# A minibinder against the FAD-binding domain of easE

The target is the PCMH-type FAD-binding domain of the FAD-linked oxidoreductase easE from Claviceps fusiformis: HQGRIPLYSAIVESTSDIQSCVKFANHHNLRLVIKNSGHDTAGRSSAPHSFQISTSSLKTISLHENFVPRGSTTGHGPAVTLGAGVMQWEVYAHGVKNAYTILGGECPTVGAVGAFLQGGGVSSIKSFTKGLAVDNVLEFQVVTSNADLVTANENENQDLFWALRGGGGGTFGFVAQATIRVFPD

The starting design is a 70-residue minibinder: SKITLQFEDEDGDEITVKISSDNEDSPDGIAKVLSAIFEAHFSDKLEKLLKEDDDNTYDVSVEDLLKLLQ

The two are predicted to dock like this:
Amino acid sequence: HQGRIPLYSAIVESTSDIQSCVKFANHHNLRLVIKNSGHDTAGRSSAPHSFQISTSSLKTISLHENFVPRGSTTGHGPAVTLGAGVMQWEVYAHGVKNAYTILGGECPTVGAVGAFLQGGGVSSIKSFTKGLAVDNVLEFQVVTSNADLVTANENENQDLFWALRGGGGGTFGFVAQATIRVFPD
Amino acid sequence: SKITLQFEDEDGDEITVKISSDNEDSPDGIAKVLSAIFEAHFSDKLEKLLKEDDDNTYDVSVEDLLKLLQ
């Protein structure tokens, strides 16, 4: 039996909203589709039982002069926390305005972080640069497939933290935020 | 908290439901509201559940709808 079910699309404004959407999708056995670019694909998909989450409104960029990862008592220096919808060019623009640099050619936005979730996203030409950028990731906020919000860093959920920074292919959840070390100009 | 839900009805018209909560970091409440809207749409009862604001747009308070659903 082939039922026509329209594509449901939600624009979320917080990490809590992502949790709500995951709980909803799990309850109804809907296939989650996550879009970081803000493209509206609602109404054009023929995929049944799909639920699209757009993170395009999650644009928070927060600069920390001395970031303290959860579970640490020591600061790890200047860092920036990036929301799931922040694009790579937006981070570079923020760095120009605020006089800092992020090392590596591939800054973890949700798009770049999505590549980490699906197998690292590293080419041979940029392996060292991507590796260096990954080494500068200090902390993730992750919504798991069970809709739990967890912190992954060197102190907490360490297996998830290492997987996200260099893990192979696989779905670990949705990275809602990433905090990355920055270098003052 | 605010979620904008979008989908097409059977006639191809885009429906927009703006879901908001005043004091809310509770994913369970919003998830229940999303489920109620989904089930009402799937059962062709959306207009019975929600009051249309304008142009196929519905504004939903999580707190108000949860009280109605109990």
């Amino acid at each position: 039996h082939q039922g026509r079910i329209p594509l449901y699309s939600a624009i979320v404004e917080s990490t809590s909203d992502i949790q709500s959407c995951v709980k909803f999708a799990n309850h109804h056995n809907l296939r989650l589709v996550i879009k970081n670019s803000g493209h509206d694909t609602a109404g054009r998909s023929s995929a049944p039982h799909s639920f699209q989450i757009s993170t395009s409104s999650l644009k928070t960029i927060s600069l920390h002069e001395n970031f303290v990862p959860r579970g640490s008592t020591t600061g790890h220096g200047p860092a920036v926390t990036l929301g799931a919808g922040v694009m790579q060019w937006e981070v570079y623009a923020h760095g120009v305005k605020n006089a800092y640099t992020i090392l590596g050619g591939e800054c973890p936005t949700v798009g770049a972080v999505g590549a980490f979730l699906q197998g690292g996203g590293v080419s041979s030409i940029k392996s060292f640069t991507k590796g260096l950028a990954v080494d500068n990731v200090l902390e993730f906020q992750v919504v798991t497939s069970n809709a739990d919000l967890v912190t992954a860093n060197e102190n907490e959920n360490q297996d998830l933290f290492w997987a996200l920074r260099g893990g192979g292919g696989g779905t670990f959840g949705f990275v809602a935020q990433a905090t990355i070390r920055v270098f003052p100009d | 908290s605010k979620i904008t839900l979008q989908f097409e009805d059977e006639d191809g018209d885009e429906i927009t439901v703006k879901i908001s909560s005043d004091n809310e970091d509770s994913p369970d409440g919003i998830a229940k509201v999303l489920s109620a809207i989904f089930e009402a749409h799937f059962s062709d009862k959306l207009e019975k559940l929600l009051k249309e604001d304008d142009d196929n747009t519905y504004d939903v308070s999580v707190e108000d709808l949860l009280k109605l659903l109990q």

The site combines a target strand, Tyr8 to Val12, with a helix running from Ser16 to His28. The binder's first strand pairs with the target strand through backbone hydrogen bonds, while its first helix lies along the target helix. All structures and shifts in binding described here are computed predictions, and none has been measured.

Each variant alters the working design, meaning the best binder so far. Changes always refer to binder residues.

## The ends of the helix and strand

The first variant is p.Ser26Met/p.Pro27Glu/p.Glu39Lys. Ser26, in a loop, has no steady partner; in the helix, Pro27 rests against target Gln19, Ser20 and Lys23, and Glu39 against target His28. The variant comes out far behind in the prediction. It has no reliable placement on the target, so contacts cannot show which change is responsible.

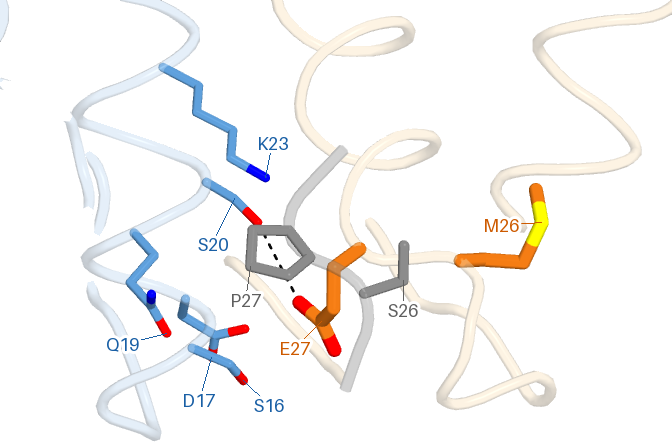
Changes p.Ser26Met/p.Pro27Glu near target Gln19, Ser20 and Lys23, with old side chains gray, new ones orange and target residues blue. The close-ups each come from a single predicted structure, whose polar contacts are dashed; only those that persist from model to model count as bonds in the text.

In p.Glu8Arg/p.Glu10Leu/p.Glu39Lys, strand residue Glu8 and loop residue Glu10 only graze target Arg4, with Glu8 also brushing Pro6, while Glu39 meets target His28. The prediction puts this variant far behind, with an uncertain binding mode. The sizeable shift toward positive charge may be unfavorable, though the shared p.Glu39Lys change is never tested alone.

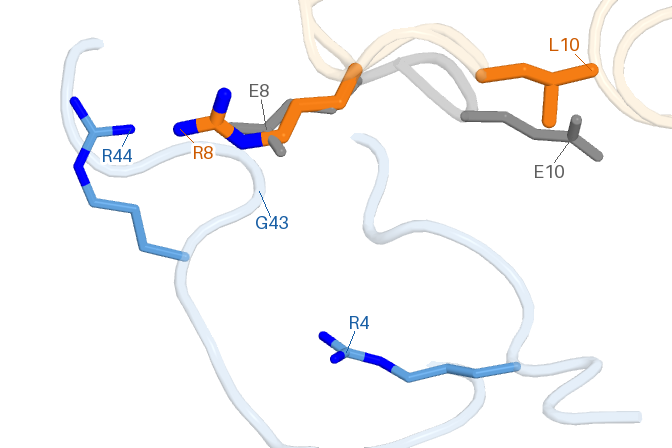
Changes p.Glu8Arg/p.Glu10Leu with target Arg4, Gly43 and Arg44.

Variant p.Ser1Asn/p.Lys2Phe/p.Glu8Arg alters the strand, where Ser1 hydrogen-bonds to target Asp17, Lys2 touches target Glu13, and Glu8 is peripheral. It falls far behind in the prediction. Asn1 now touches Glu13, the Phe2 backbone bonds to that same residue, and Arg8 grazes target Leu7. Binder Ser21 gains a bond to Asp17, while Pro27 loses its packing against target Ser20. Losing the Ser1 bond may contribute, but these modest exchanges hardly explain so large a drop.

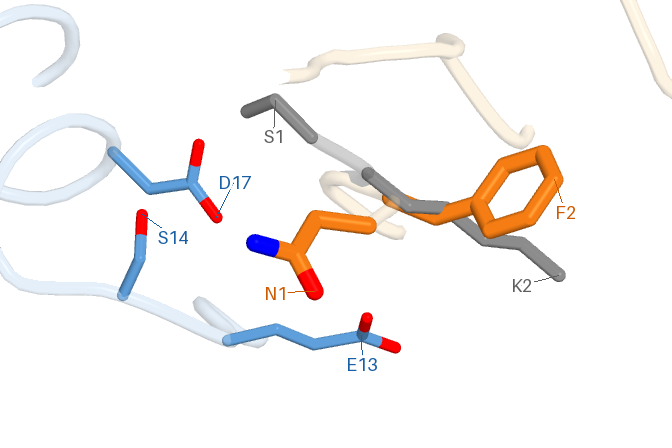
Changes p.Ser1Asn/p.Lys2Phe with target Glu13, Ser14 and Asp17.

## Around target Tyr8 and Ser9

In p.Gln6Glu/p.Glu8Gln/p.His41Ser, the peripheral Glu8 is replaced along with Gln6, whose backbone pairs with target Ser9, and helix residue His41, which touches and hydrogen-bonds to target Tyr8. This variant comes out ahead in the prediction and becomes the working design.

Glu6 keeps the backbone pairing, Gln8 brushes target Leu7, and Ser41 preserves both interactions with Tyr8. Elsewhere, the binder's Lys2 backbone bonds to target Glu13 and Ala31 reaches target Phe24, while Pro27 loses its packing against target Ser20. A small hydroxyl side chain apparently suffices beside the tyrosine, although the gain cannot be assigned to one change.

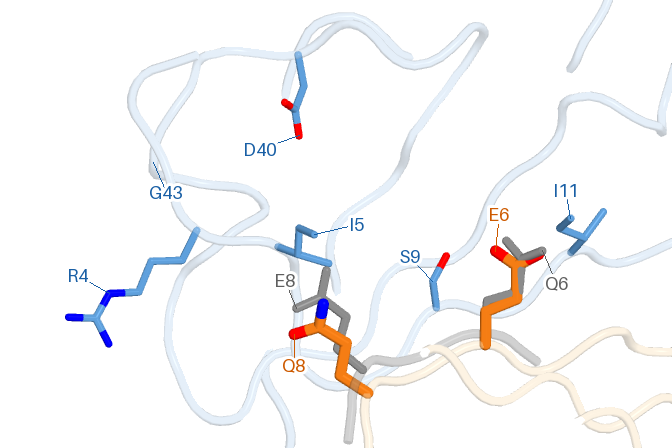
Changes p.Gln6Glu/p.Glu8Gln with target Arg4, Ser9 and Ile11.

Next is p.Leu5Glu/p.Phe7Tyr/p.Ser41Glu. Leu5 lightly contacts target Tyr8, Ser9, Ala10 and Phe51, and both Phe7 and Ser41 engage Tyr8. The variant lands far behind in the prediction, without a dependable docked structure. Carboxylates are costly to remove from water, so adding two near this aromatic patch is a plausible cause.

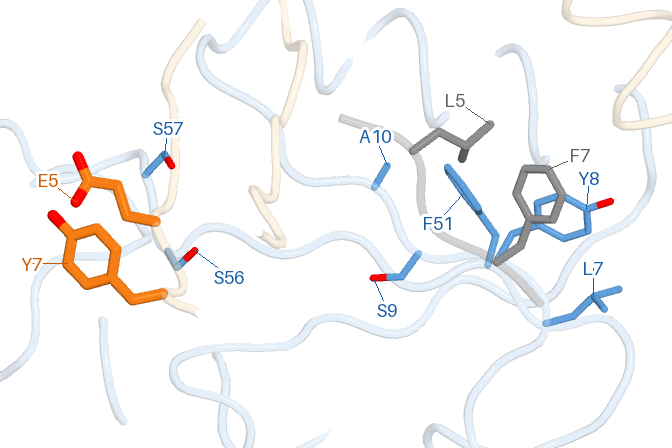
Changes p.Leu5Glu/p.Phe7Tyr, overlaid on the working design's pose, with target Tyr8, Ala10 and Phe51.

## Along the target helix

Variant p.Pro27Gln/p.Ala31Trp replaces Pro27, which meets target Gln19 and Lys23, and Ala31, which meets target Lys23 and Phe24. It comes out far behind in the prediction, and its position is unresolved. Tryptophan may simply be too large for a space between helices that previously held a methyl group.

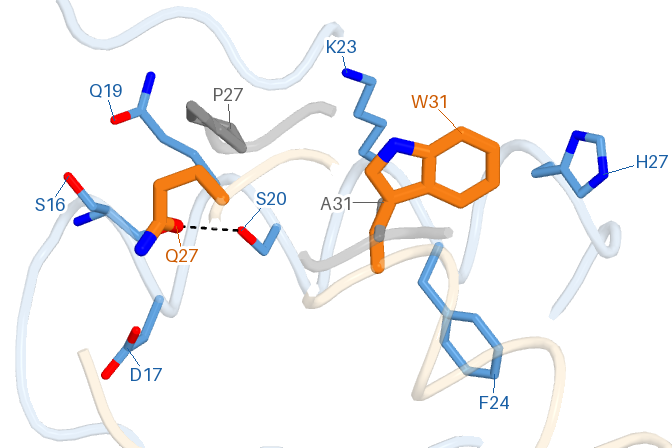
Changes p.Pro27Gln/p.Ala31Trp with target Gln19, Ser20, Lys23 and Phe24.

With p.Phe7Trp/p.Pro27Leu, the same proline changes together with Phe7, a neighbor of target Tyr8. The prediction leaves this variant far behind. Trp7 touches target Pro6 and Tyr8; Leu27 touches target Ser16 and Gln19 and bonds through its backbone to Ser20. Binder Leu5 and Phe38 also gain contacts. However, binder positions 27, 28 and 31 all stop packing against target Lys23, and the Lys2 backbone bond disappears. The added contacts may not repay a looser fit around Lys23.

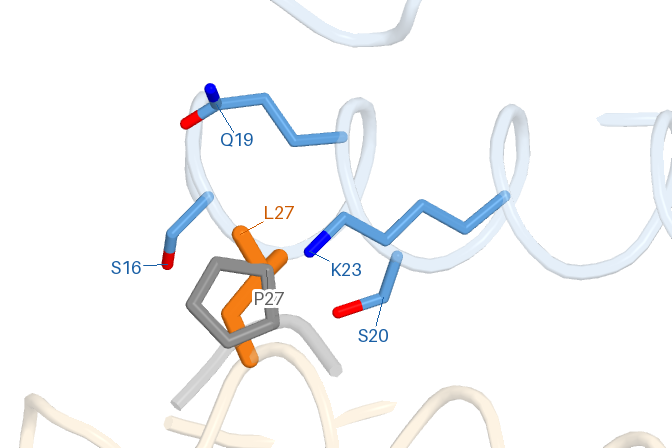
Change p.Pro27Leu with target Ser16, Gln19, Ser20 and Lys23.

Farther along the helix comes p.Ser35Asp/p.Phe38Thr/p.Glu39Gln. All three original residues touch target His28, Ser35 also by a hydrogen bond, and Phe38 additionally reaches target Tyr8, Phe24 and Leu30. The result is far behind in the prediction, with no trustworthy arrangement of the complex. Threonine probably cannot fill the space that the phenyl ring occupies, though the other changes may contribute.

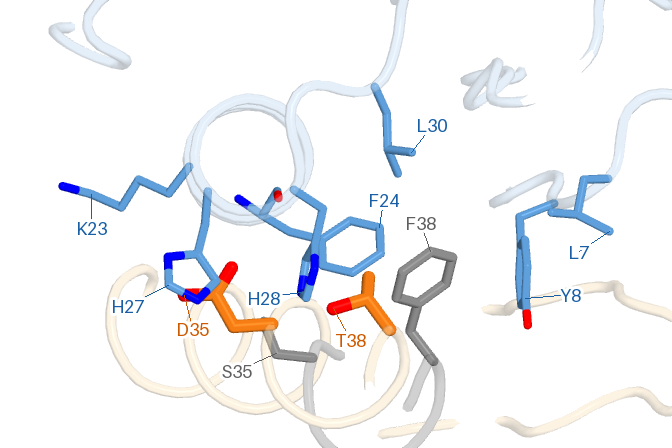
Changes p.Ser35Asp/p.Phe38Thr, overlaid on the working design's pose, with target Tyr8, Phe24, His28 and Leu30.

Variant p.Pro27Ala/p.Asp28Thr changes two neighbors of target Lys23, one of which, Asp28, forms a salt bridge with it. It comes out behind in the prediction. Ala27 now touches target Ser20 and bonds to it through the backbone, Thr28 hydrogen-bonds to Lys23, and binder Leu5 reaches target Phe51, while the Lys2 backbone bond is lost. A neutral hydroxyl is plausibly a poorer partner for lysine than a carboxylate.

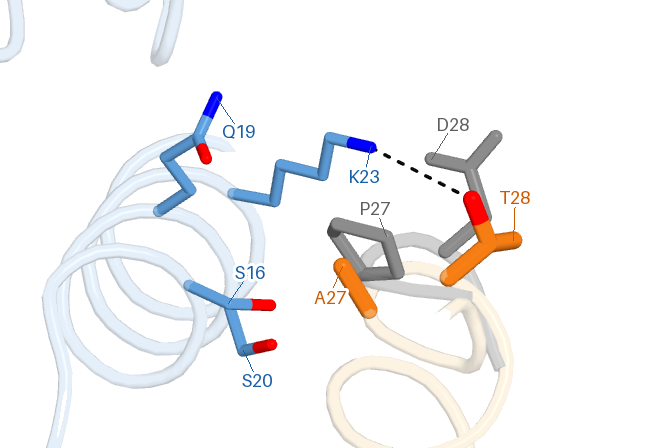
Changes p.Pro27Ala/p.Asp28Thr with target Ser16, Gln19, Ser20 and Lys23.

## The paired strands and the helix face

In p.Lys2Ile/p.Glu6Arg/p.Leu34Arg, the backbones of Lys2 and Glu6 originally bond to target Glu13 and Ser9, respectively, and Leu34 sits against target Cys21 and Phe24. This variant finishes far behind in the prediction and cannot be placed with confidence. A charged arginine on that nonpolar surface is a likely liability.

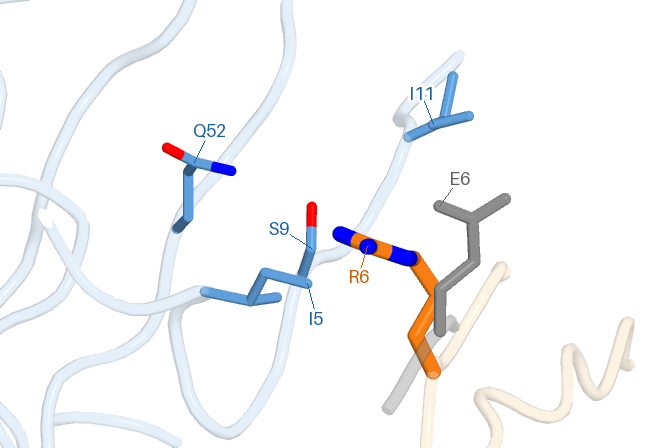
Change p.Glu6Arg, overlaid on the working design's pose, with target Ser9, Ile11 and Gln52.

Variant p.Leu5Lys/p.Phe38Asn replaces Leu5, lightly touching the target strand, and Phe38, set among target Tyr8, Phe24, His28 and Leu30. The prediction places it far behind, with no well-defined interface. Both changes exchange hydrophobic groups for polar ones, which could disturb the interface or the binder's own core.

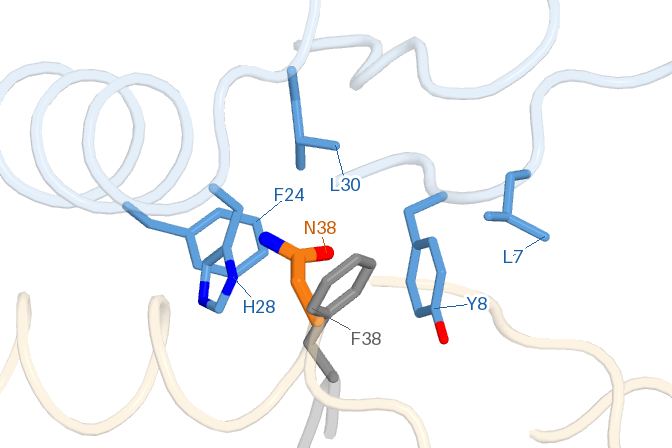
Change p.Phe38Asn, overlaid on the working design's pose, with target Tyr8, Phe24, His28 and Leu30.

The changes p.Phe7Trp/p.Pro27Tyr/p.Leu34Val affect Phe7 at target Tyr8, Pro27 at target Gln19 and Lys23, and Leu34 at target Cys21 and Phe24. Together they come out far behind in the prediction, and the docking is uncertain. The larger rings may crowd their neighbors while the shorter valine leaves a gap.

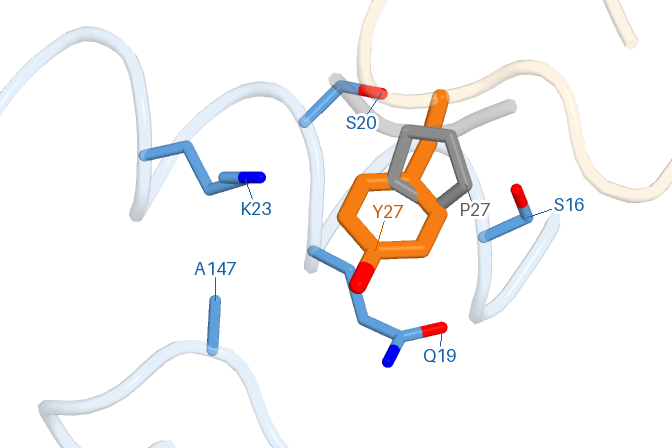
Change p.Pro27Tyr with target Ser16, Gln19, Ser20 and Lys23.

Variant p.Thr4Trp/p.Ser35Tyr replaces Thr4, which touches target Ile11 and pairs with its backbone, and Ser35, which hydrogen-bonds to target His28. It drops far behind in the prediction. No credible binding geometry emerges, perhaps because bulky aromatics prevent the close approach that small hydroxyl residues allow.

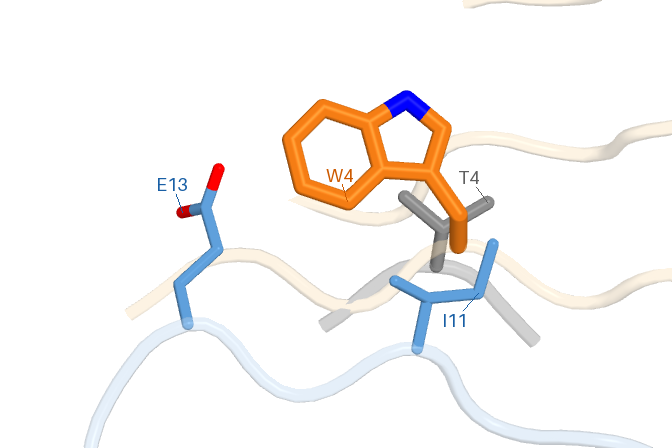
Change p.Thr4Trp with target Ile11 and Glu13.

In p.Ile3Gln/p.Phe38Ser, the outgoing Ile3 lies against target Asp17, and Phe38 occupies the patch around target Phe24. The prediction has this variant far behind, its orientation unsettled. Loss of the Phe38 ring is again a reasonable suspect, although it is not isolated.

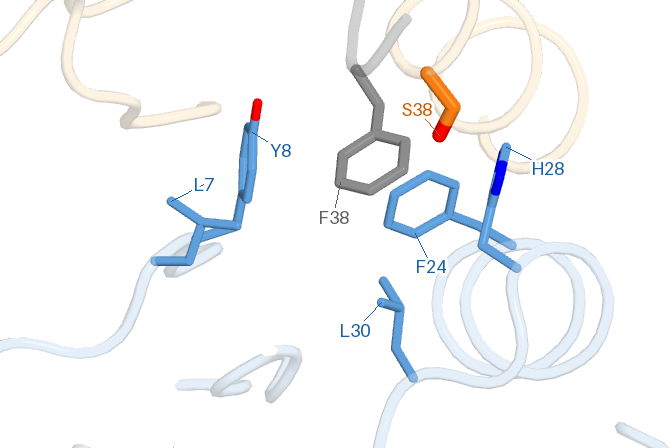
Change p.Phe38Ser, overlaid on the working design's pose, with target Tyr8, Phe24, His28 and Leu30.

Variant p.Thr4Arg/p.Leu34Tyr/p.Phe38Pro changes Thr4, beside target Ile11, and Leu34 and Phe38, which both touch target Phe24. It ends up far behind in the prediction, lacking a reliable bound structure. Proline removes the aromatic surface and a backbone hydrogen-bond donor, so it may damage both the packing and the helix.

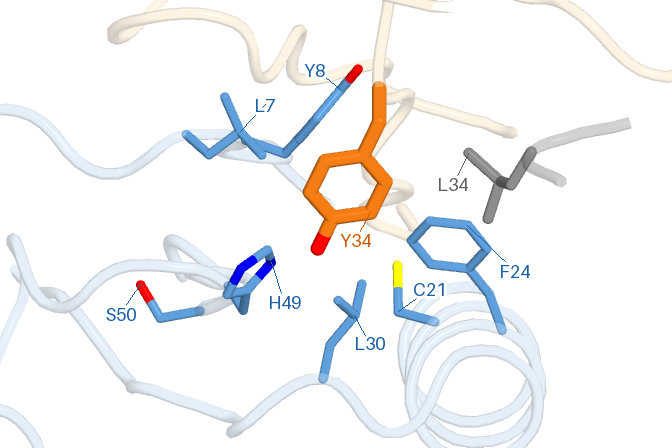
Change p.Leu34Tyr, overlaid on the working design's pose, with target Tyr8, Cys21 and Phe24.

## Around target Ser20 and Cys21

In p.Pro27Val/p.Ile30Thr, the original Pro27 contacts target Gln19 and Lys23, and Ile30 contacts target Ser20. The prediction puts this variant ahead, and it becomes the working design.

Val27 keeps both of the proline's partners, adds target Ser16, and bonds through its backbone to Ser20. Thr30 stays against Ser20, which binder Leu34 now also reaches. The Lys2 backbone bond and the contact between Ala31 and target Phe24 are lost. Valine may be the right size to span this stretch without giving up Lys23, unlike leucine or alanine, and threonine may suit the polar serine. Their contributions cannot be separated.

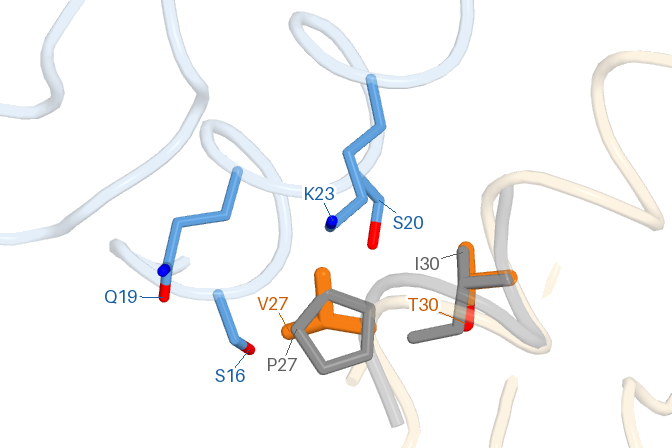
Changes p.Pro27Val/p.Ile30Thr with target Ser16, Gln19, Ser20 and Lys23.

Variant p.Lys2Arg/p.Leu34Lys/p.Phe38His replaces Lys2 at target Glu13, Leu34 at target Ser20, Cys21 and Phe24, and Phe38 in the adjoining aromatic patch. It comes out far behind in the prediction, with no secure placement. Lysine brings charge and histidine a smaller, more polar ring, both probably ill suited to this largely nonpolar surface.

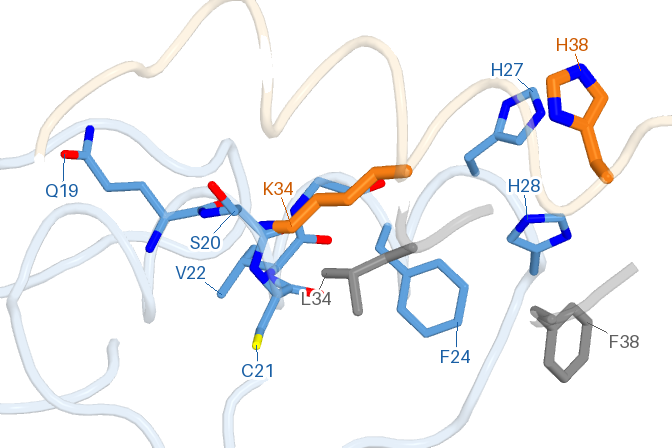
Changes p.Leu34Lys/p.Phe38His, overlaid on the working design's pose, with target Ser20, Cys21, Phe24 and His28.

## The interface as a whole

The best design carries p.Gln6Glu/p.Glu8Gln/p.Pro27Val/p.Ile30Thr/p.His41Ser. It comes out far ahead of the start in the prediction, and its interface is modelled with confidence.

Its sequence is: SKITLEFQDEDGDEITVKISSDNEDSVDGTAKVLSAIFEASFSDKLEKLLKEDDDNTYDVSVEDLLKLLQ

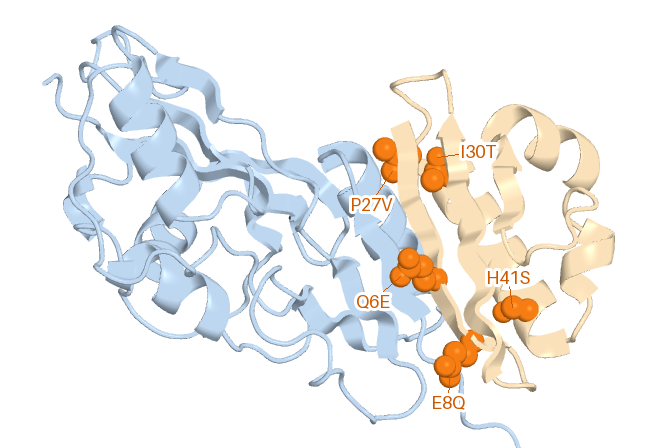
The whole final complex, with the target pale blue, the binder pale orange and side chains that differ from the start as orange spheres.

The predictions favor a hydrophobic center, with binder Leu34 against target Cys21 and Phe24, Phe38 among target Tyr8, Phe24, His28 and Leu30, and Phe7 beside Tyr8. Alongside it, binder positions 4 and 6 pair by their backbones with target Ile11 and Ser9.

Around that center they favor compact binder residues: Val27, Thr30 and Ala31 along the target helix, an acidic Asp28 for target Lys23, and serines at 1, 35 and 41 to hydrogen-bond with target Asp17, His28 and Tyr8, respectively.

They disfavor variants that put charge at binder positions 5 or 34, replace Phe7 or Phe38, introduce large aromatics at 4, 27, 31 or 35, or weaken the hold on target Lys23. Because every variant combines changes, these preferences for individual positions remain inferences.